# Reviewing a nanobody interface with sirohydrochlorin cobaltochelatase

A phenylalanine on a β-strand marks this site on the target, sirohydrochlorin cobaltochelatase from the Terrabacteria group. Around it lie tyrosines, a hydrophobic stretch of helix and several acidic side chains. All structures and binding outcomes described here are computed rather than measured.

Target sequence, possibly one domain of the protein: MTKMVYSPRFARELSRVASARVDQKIYDTLDIIEAVPSIGSRNIPRMIQVEFGEGVLKMVVDPFDIFYEYFDALDTVYVYTLVFQRQAR

Starting nanobody: EVQLVESGGRLVRTGGSLRLSCAASGFTSSIILVGWFRQAPGKEREVVAAIVVVVDFTWHADFVKGRFTISRDNAKNTVYLQMNSLKPEDTAVYYCAAEALSPGGGGGDKEIYWGQGTQVTVSS

This is the structural model for those sequences.
């Protein structure tokens, strides 16, 4: 069974989400990632790749992006951070 | 040249303790994951414990949780596996492995580099 691990940074950013609707969408997206870890996009901002490496995947949950990595040898997803998309403009 | 060199495997009795070491050298790209795998005769190789390097996150398989602990040297070129409360079912060849990105390779492929293995035998 795929294990989900959440970084302290992700937990902190999630706690700051004000909208109940967006909060629920984030949780639903985490469930999708757990079921199909490879689903995320490899279209990763340079700053994120520099910090976390080239194995990072992205899932979009407007107005946020979830950045995570799947370690298939461990059958584990590590969720690095939740980032507000203001750069999308 | 990339090298992973394990040491410390030996015969020990049930309930005993053992520390394995893995020295890594020659890597030119960032190491993503370093870990310990094991393979018993007639069984498939399985992951025992690992460290996700960029965030220093340690992972342990459920079958060793509470008994084995992975750690890194302050120099960060040596990884250890502290094995406590050893059981006969822990008997296996233990391999150090490192996952790193292929230098200049196609499409961000990861490569796994393996050590030679060190035998751990746990007697009744």
């Amino acid at each position: 069974m795929t294990k989900m691990v959440y970084s302290p940074r992700f937990a902190r950013e999630l706690s700051r989400v004000a909208s109940a609707r967006v909060d629920q969408k984030i949780y639903d997206t985490l469930d999708i990632i757990e079921a199909v870890p490879s689903i995320g996009s490899r279209n990763i901002p340079r700053m994120i790749q520099v910090e976390f490496g080239e194995g990072v995947l992205k899932m979009v949950v407007d107005p946020f992006d979830i950045f995570y990595e799947y370690f298939d040898a461990l059958d584990t997803v590590y969720v690095y951070t939740l980032v507000f998309q203001r750069q999308a403009r | 040249e990339v090298q992973l060199v394990e040491s410390g495997g030996r015969l020990v009795r049930t309930g005993g303790s053992l520390r394995l070491s893995c020295a890594a050298s020659g890597f030119t790209s960032s190491i993503i994951l370093v870990g310990w795998f094991r393979q018993a005769p007639g069984k498939e190789r399985e992951v025992v414990a690992a460290i996700v390097v960029v965030v220093d996150f340690t992972w342990h398989a459920d079958f060793v949780k509470g008994r084995f602990t992975i750690s890194r040297d302050n120099a960060k070129n040596t990884v250890y596996l502290q094995m406590n409360s050893l059981k006969p079912e822990d008997t296996a060849v233990y391999y150090c492995a490192a996952e790193a990105l292929s230098p200049g390779g196609g499409g961000g492929d990861k490569e796994i580099y393996w050590g030679q293995g060190t035998q751990v035998t746990v007697s009744s």

Numbering is sequential along each chain and follows no antibody scheme. The phenylalanine is target F71, initially met by binder L33 and V52. Nearby, the binder's framework covers target A73 and L74, while CDR2 reaches target F52, Y78 and Y80. Each step edits the parent, meaning the best design so far.

## 1. V34->M and V52->I

The pair V34->M and V52->I is worth a look, because it greatly improves predicted binding. In CDR2, V52 rests against target F71, and I52 keeps that contact while also reaching target Y78. Its extra carbon plausibly fills space between the two rings. CDR1 position 34 has no lasting target contact with either side chain. The visible gain is at 52, but the edits come together and neither can take sole credit. Both are carried forward.

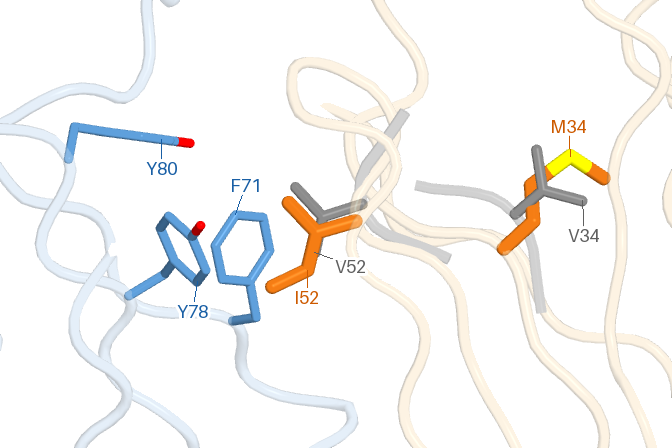
V52->I and V34->M near target F71, Y78 and Y80, with old side chains gray, new ones orange and target residues blue. Throughout, dashed lines are the polar contacts of just the one model drawn; the text goes by what most predictions agree on, which may be fewer bonds.

## 2. I32->W and G107->W

Relative to the parent, I32->W with G107->W is likely very detrimental to binding. CDR1's I32 lies against target F71, whereas W32 only grazes target E54, G55 and F71. In CDR3, W107 leans on target R42, which the glycine hardly reached. Binder V47 gains contact with target L74, but binder E99 loses its packing against target F71 and D72 and its hydrogen bond to the D72 backbone. Either large ring could be shifting the interface. The parent stays.

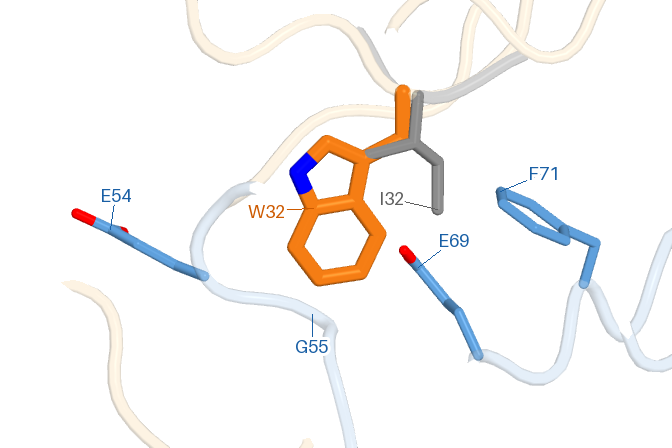
I32->W beside target E54, G55, E69 and F71.

## 3. V55->Y

The V55->Y variant shows sharply reduced binding in the prediction. The parent's V55, in CDR2, nestles against target Y78 and Y80. With tyrosine, the binder cannot be placed reliably, so there are no new contacts to read. A compact side chain may be all that fits against these strand residues. Valine stays.

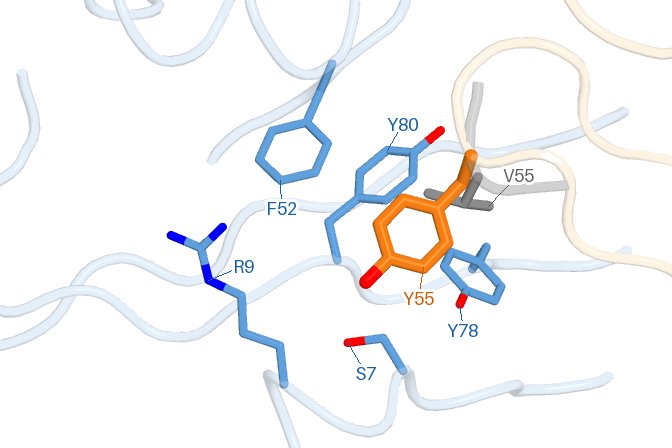
V55->Y with target F52, Y78 and Y80.

## 4. E99->W

For E99->W, predicted affinity falls steeply from the parent's. E99 in CDR3 lies along target F71 and D72 and hydrogen-bonds to the backbone of D72 and A73, despite the nearby negative charge of D72. W99 contacts only target A73. Binder F37 and I112 also lose their hold on this helix, although binder K110 gains a salt bridge to target E69. The backbone bonds appear to be worth more than relief from charge repulsion, and the edit is dropped.

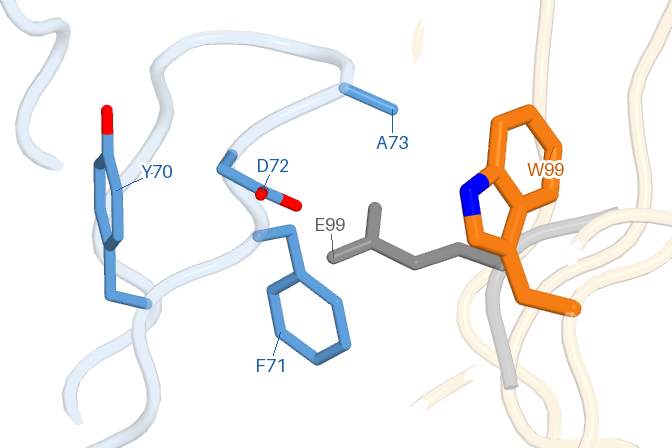
E99->W alongside target Y70, F71, D72 and A73.

## 5. A50->V and K110->V

A50->V with K110->V merits attention, because it severely impairs modelled binding. In the parent, A50 of CDR2 touches target L74, and K110 of CDR3 hydrogen-bonds to the backbone of target Y70. The variant has no dependable bound arrangement. Crowding at L74 and loss of the lysine's hydrogen bond are both possible causes, which this step cannot separate. Neither edit is kept.

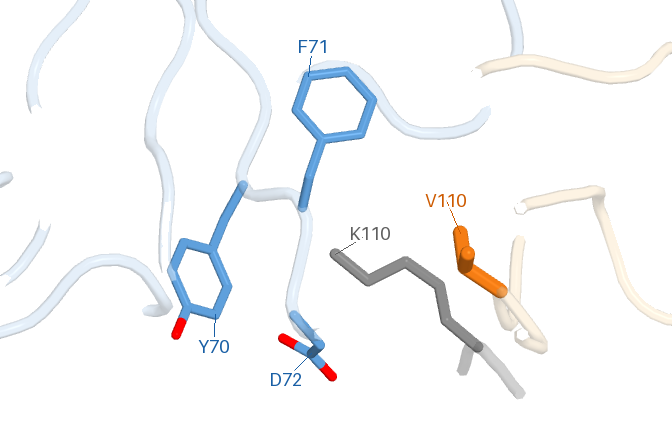
K110->V near target Y70, F71 and D72.

## 6. F57->Y

F57->Y is likely neutral for binding relative to the parent. Either ring at this CDR2 position sits against target V5 and Y78. The added hydroxyl seems to be accommodated without finding a useful partner. The parent keeps F57.

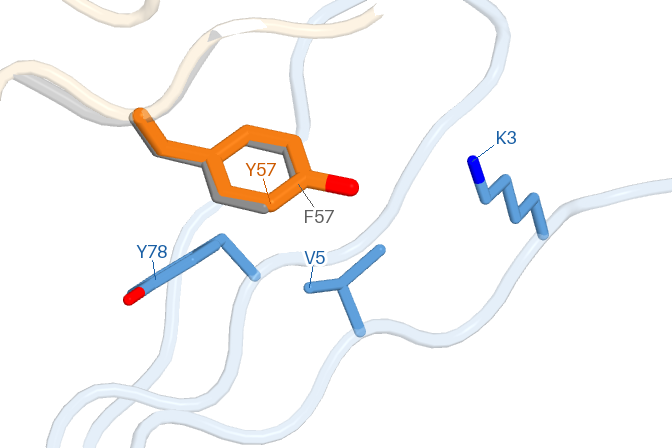
F57->Y with target K3, V5 and Y78.

## 7. G108->Y

The G108->Y variant shows essentially unchanged predicted binding. G108 in CDR3 only brushes target R42, while Y108 settles against it, and binder V47 picks up target L74. Aromatic rings often pair well with arginine, but covering this loop residue apparently adds little. Glycine stays.

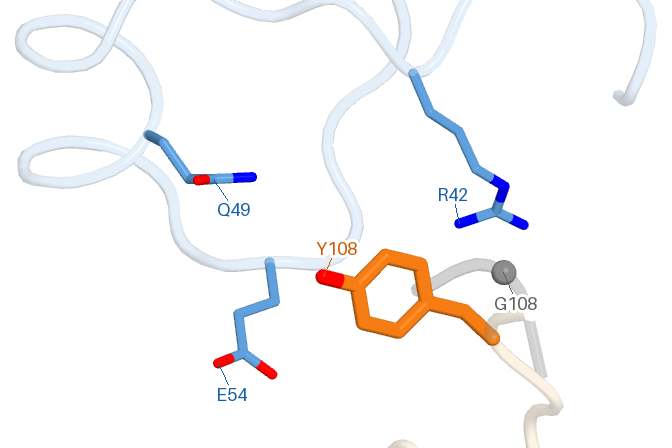
G108->Y near target R42, Q49 and E54.

## 8. L33->F

Computed affinity for L33->F drops far below the parent's. L33 in CDR1 spans target F71, A73 and L74, and F33 retains only A73. Binder F37 loses target A73, and binder E99 loses target F71 and its bond to the D72 backbone. New contacts from binder V47 to target L74 and binder W59 to target T76 do not compensate. The rigid ring probably fits this junction of strand and helix poorly. Leucine stays.

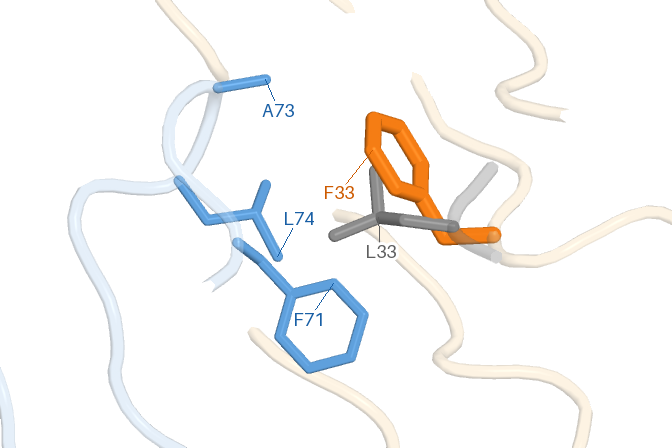
L33->F beside target F71, A73 and L74.

## 9. E99->I

E99->I deserves a look, because it is predicted to weaken binding greatly. An isoleucine side chain cannot reproduce the glutamate's hydrogen bonds to the backbone of target D72 and A73. No trustworthy complex emerges to confirm that explanation, but it agrees with step 4, where a larger hydrophobic replacement also fares badly. The parent is unchanged.

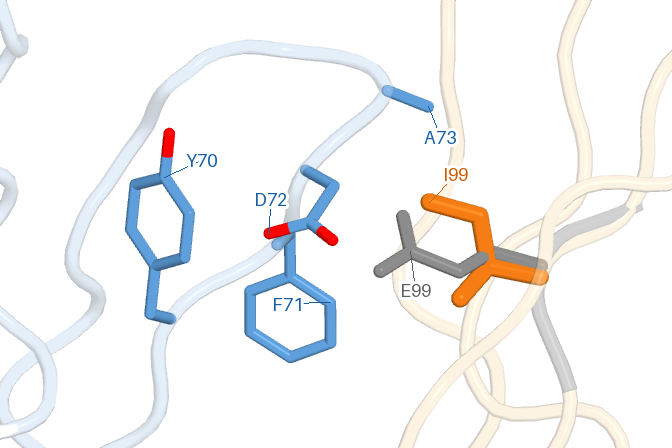
E99->I, with the variant laid onto the parent's pose, near target Y70, F71, D72 and A73.

## 10. L33->W and E99->H

Together, L33->W and E99->H are likely to be highly detrimental to binding compared with the parent. They replace the leucine that spans target F71, A73 and L74 and the glutamate that bonds to the adjoining target backbone. The variant's placement is uncertain. Both positions are sensitive to single edits, so either could be responsible, and both edits are discarded.

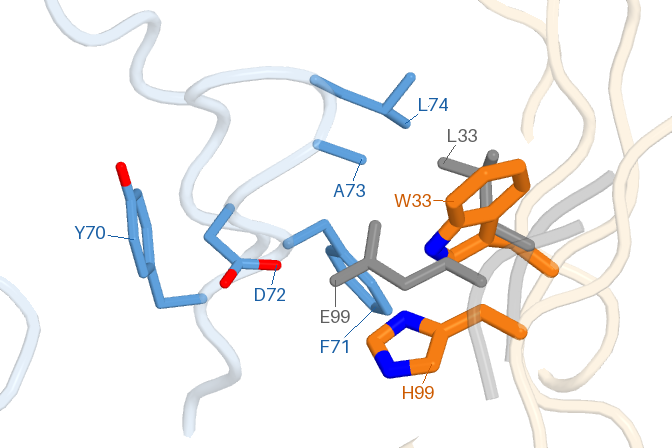
L33->W and E99->H along target residues Y70 to L74.

## 11. A50->R and E99->I

The variant with A50->R and E99->I shows much weaker computed binding. A long, charged side chain replaces the alanine next to target L74, and the carboxylate that bonds to the target backbone is removed. The model settles on no reliable arrangement. Since E99->I is already very damaging alone, this says little about R50. Neither edit is kept.

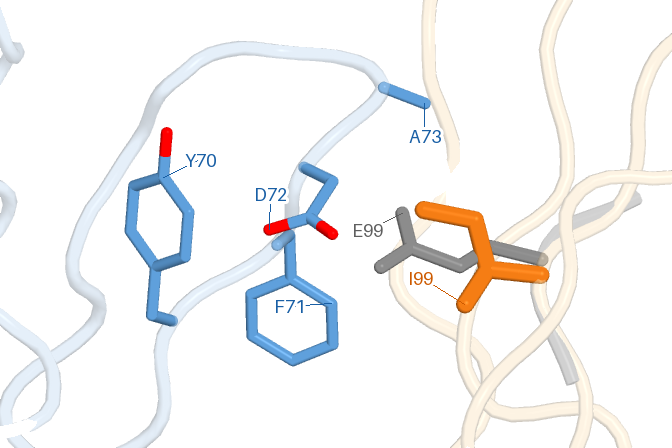
E99->I, with the variant superimposed on the parent's pose, beside target Y70, F71, D72 and A73.

## 12. V55->W and G108->R

With V55->W and G108->R, expected affinity declines heavily from the parent's. Binder V55 had rested on target Y78 and Y80, and binder G108 had skimmed target R42, but the new contacts cannot be assigned with confidence. Excess bulk at 55 would agree with step 3, although R108 could also repel target R42. The parent stays.

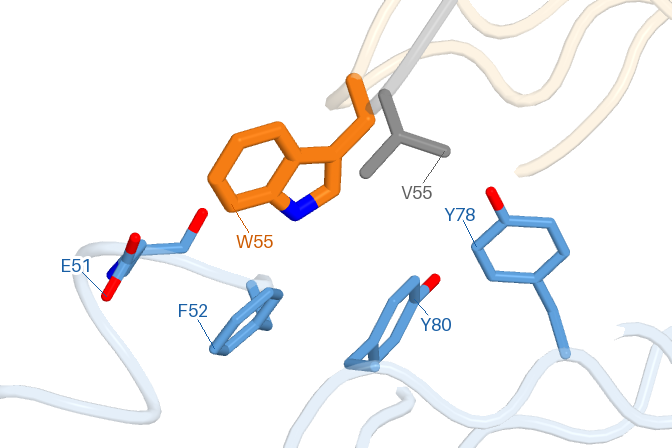
V55->W with target E51, F52, Y78 and Y80.

## 13. K110->E

K110->E is worth examining, because it strongly impairs predicted binding. The lysine's hydrogen bond to the backbone of target Y70 disappears. E110 forms a salt bridge with target R42 instead, but also sits close to the like charge of target D72. This acidic stretch seems to prefer a positive hydrogen-bond donor, which the valine in step 5 also lacks. Lysine stays.

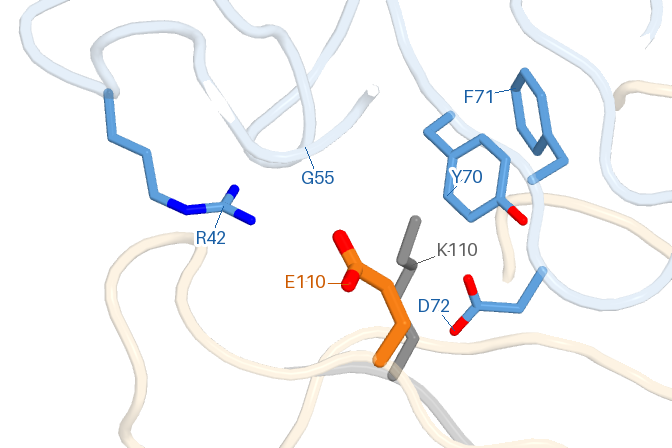
K110->E among target R42, Y70, F71 and D72.

## 14. T28->I

Relative to the parent, T28->I is likely beneficial for binding. Neither threonine nor isoleucine at this CDR1 position makes a persistent contact with the target, so the contacts do not explain the gain. I28 joins M34 and I52 in the parent.

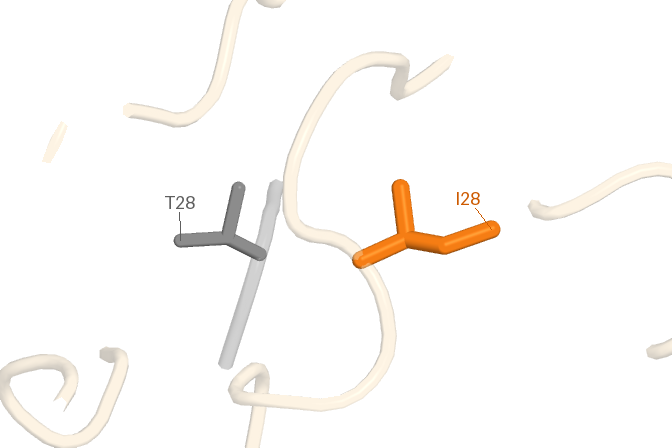
T28->I, with the old binder laid onto the new pose and no target residue close enough to draw.

## 15. G106->D

The G106->D variant shows about the same modelled binding as the parent. G106 in CDR3 has no regular partner, whereas D106 lies against target R42 and forms a salt bridge with it. The cost of taking both charges partly out of water may cancel their attraction. The edit is not carried forward.

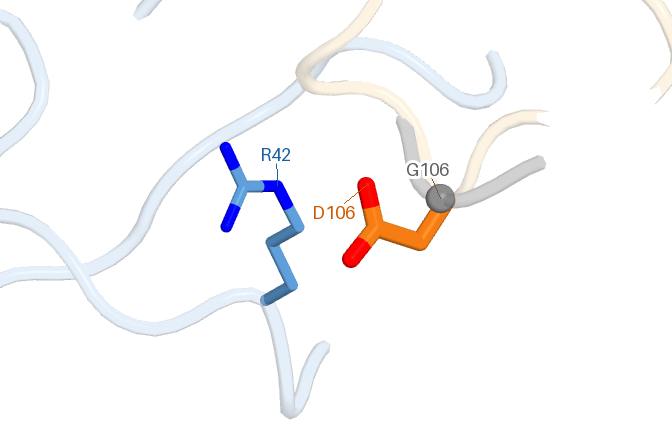
G106->D next to target R42.

## 16. I32->K

For I32->K, predicted affinity improves on the parent's. This CDR1 position gives up hydrophobic contact with target F71 for a salt bridge to target E69 and hydrogen bonds to the backbone of target F52 and E54. Lysine's flexible chain and terminal amine plausibly suit this cluster of oxygen atoms in a way that isoleucine and tryptophan cannot.

CDR3 adjusts too. Binder D109 gains a salt bridge to target R42, while binder K110 switches its salt bridge from target D72 to E69 and comes to lie against F71. Binder L101 loses contact with target G55. K32 is carried forward.

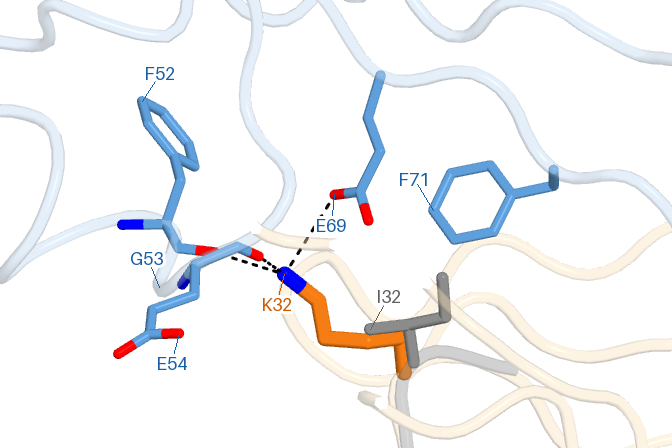
I32->K among target F52, G53, E54, E69 and F71.

## 17. L33->I

L33->I merits a look, because it greatly weakens computed binding. I33 still meets target F71 and L74 but misses A73, and binder I112 loses target D72. The two side chains are equal in size, so moving the branch closer to the backbone probably spoils the fit. Together with step 8, this suggests that the position needs leucine's particular shape. L33 stays.

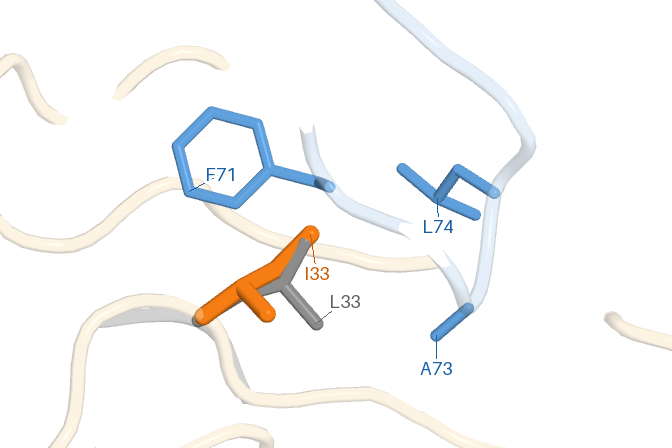
L33->I beside target F71, A73 and L74.

## 18. I52->R

I52->R is likely very detrimental to binding relative to the parent. Binder I52 sits against target F71 and Y78, while the arginine variant yields no credible docked structure. A long, charged side chain presumably suits this aromatic patch much less than valine or isoleucine does. The edit is dropped.

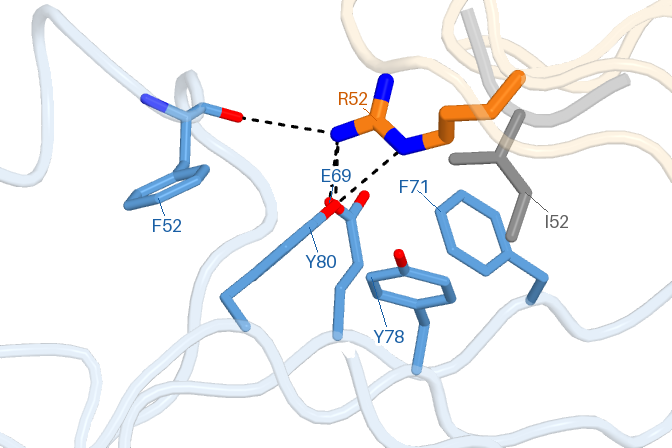
I52->R with target F52, E69, F71, Y78 and Y80.

## The resulting design

The best design overall comes from step 16 and carries T28->I, I32->K, V34->M and V52->I. It is predicted to bind far better than the start, and its interface is modelled with confidence.

Final sequence: EVQLVESGGRLVRTGGSLRLSCAASGFISSIKLMGWFRQAPGKEREVVAAIIVVVDFTWHADFVKGRFTISRDNAKNTVYLQMNSLKPEDTAVYYCAAEALSPGGGGGDKEIYWGQGTQVTVSS

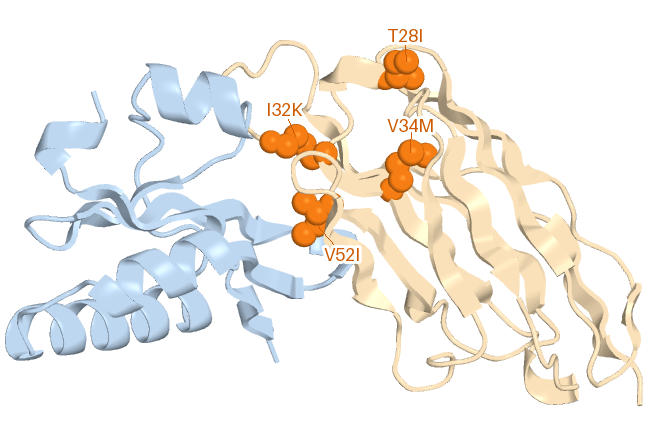
The whole final complex, with the target pale blue, the binder pale orange and side chains that differ from the start as orange spheres.

## What this target wants from a binder

The predictions favor closely fitted aliphatic side chains around target F71: leucine at binder 33, which also reaches target A73 and L74, and isoleucine at binder 52, which also reaches target Y78. A compact valine at binder 55 suits target Y78 and Y80, while binder 57 accepts phenylalanine or tyrosine. Binder F37, A50 and W59 complete the cover over the target helix, though none is tested alone. I28 is favored without a visible contact, and M34 is assessed only alongside I52.

Around that core, the predictions favor charged residues that bond to the target backbone. These are glutamate at binder 99, facing target D72 and A73, and lysines at binder 32 and 110, which also pair with target E69. They argue against large rings at binder 33 or 55, isoleucine at 33, arginine at 52, replacing E99 and reversing the charge at 110. Added contacts with target R42 from binder 106 or 108 bring no predicted advantage on their own.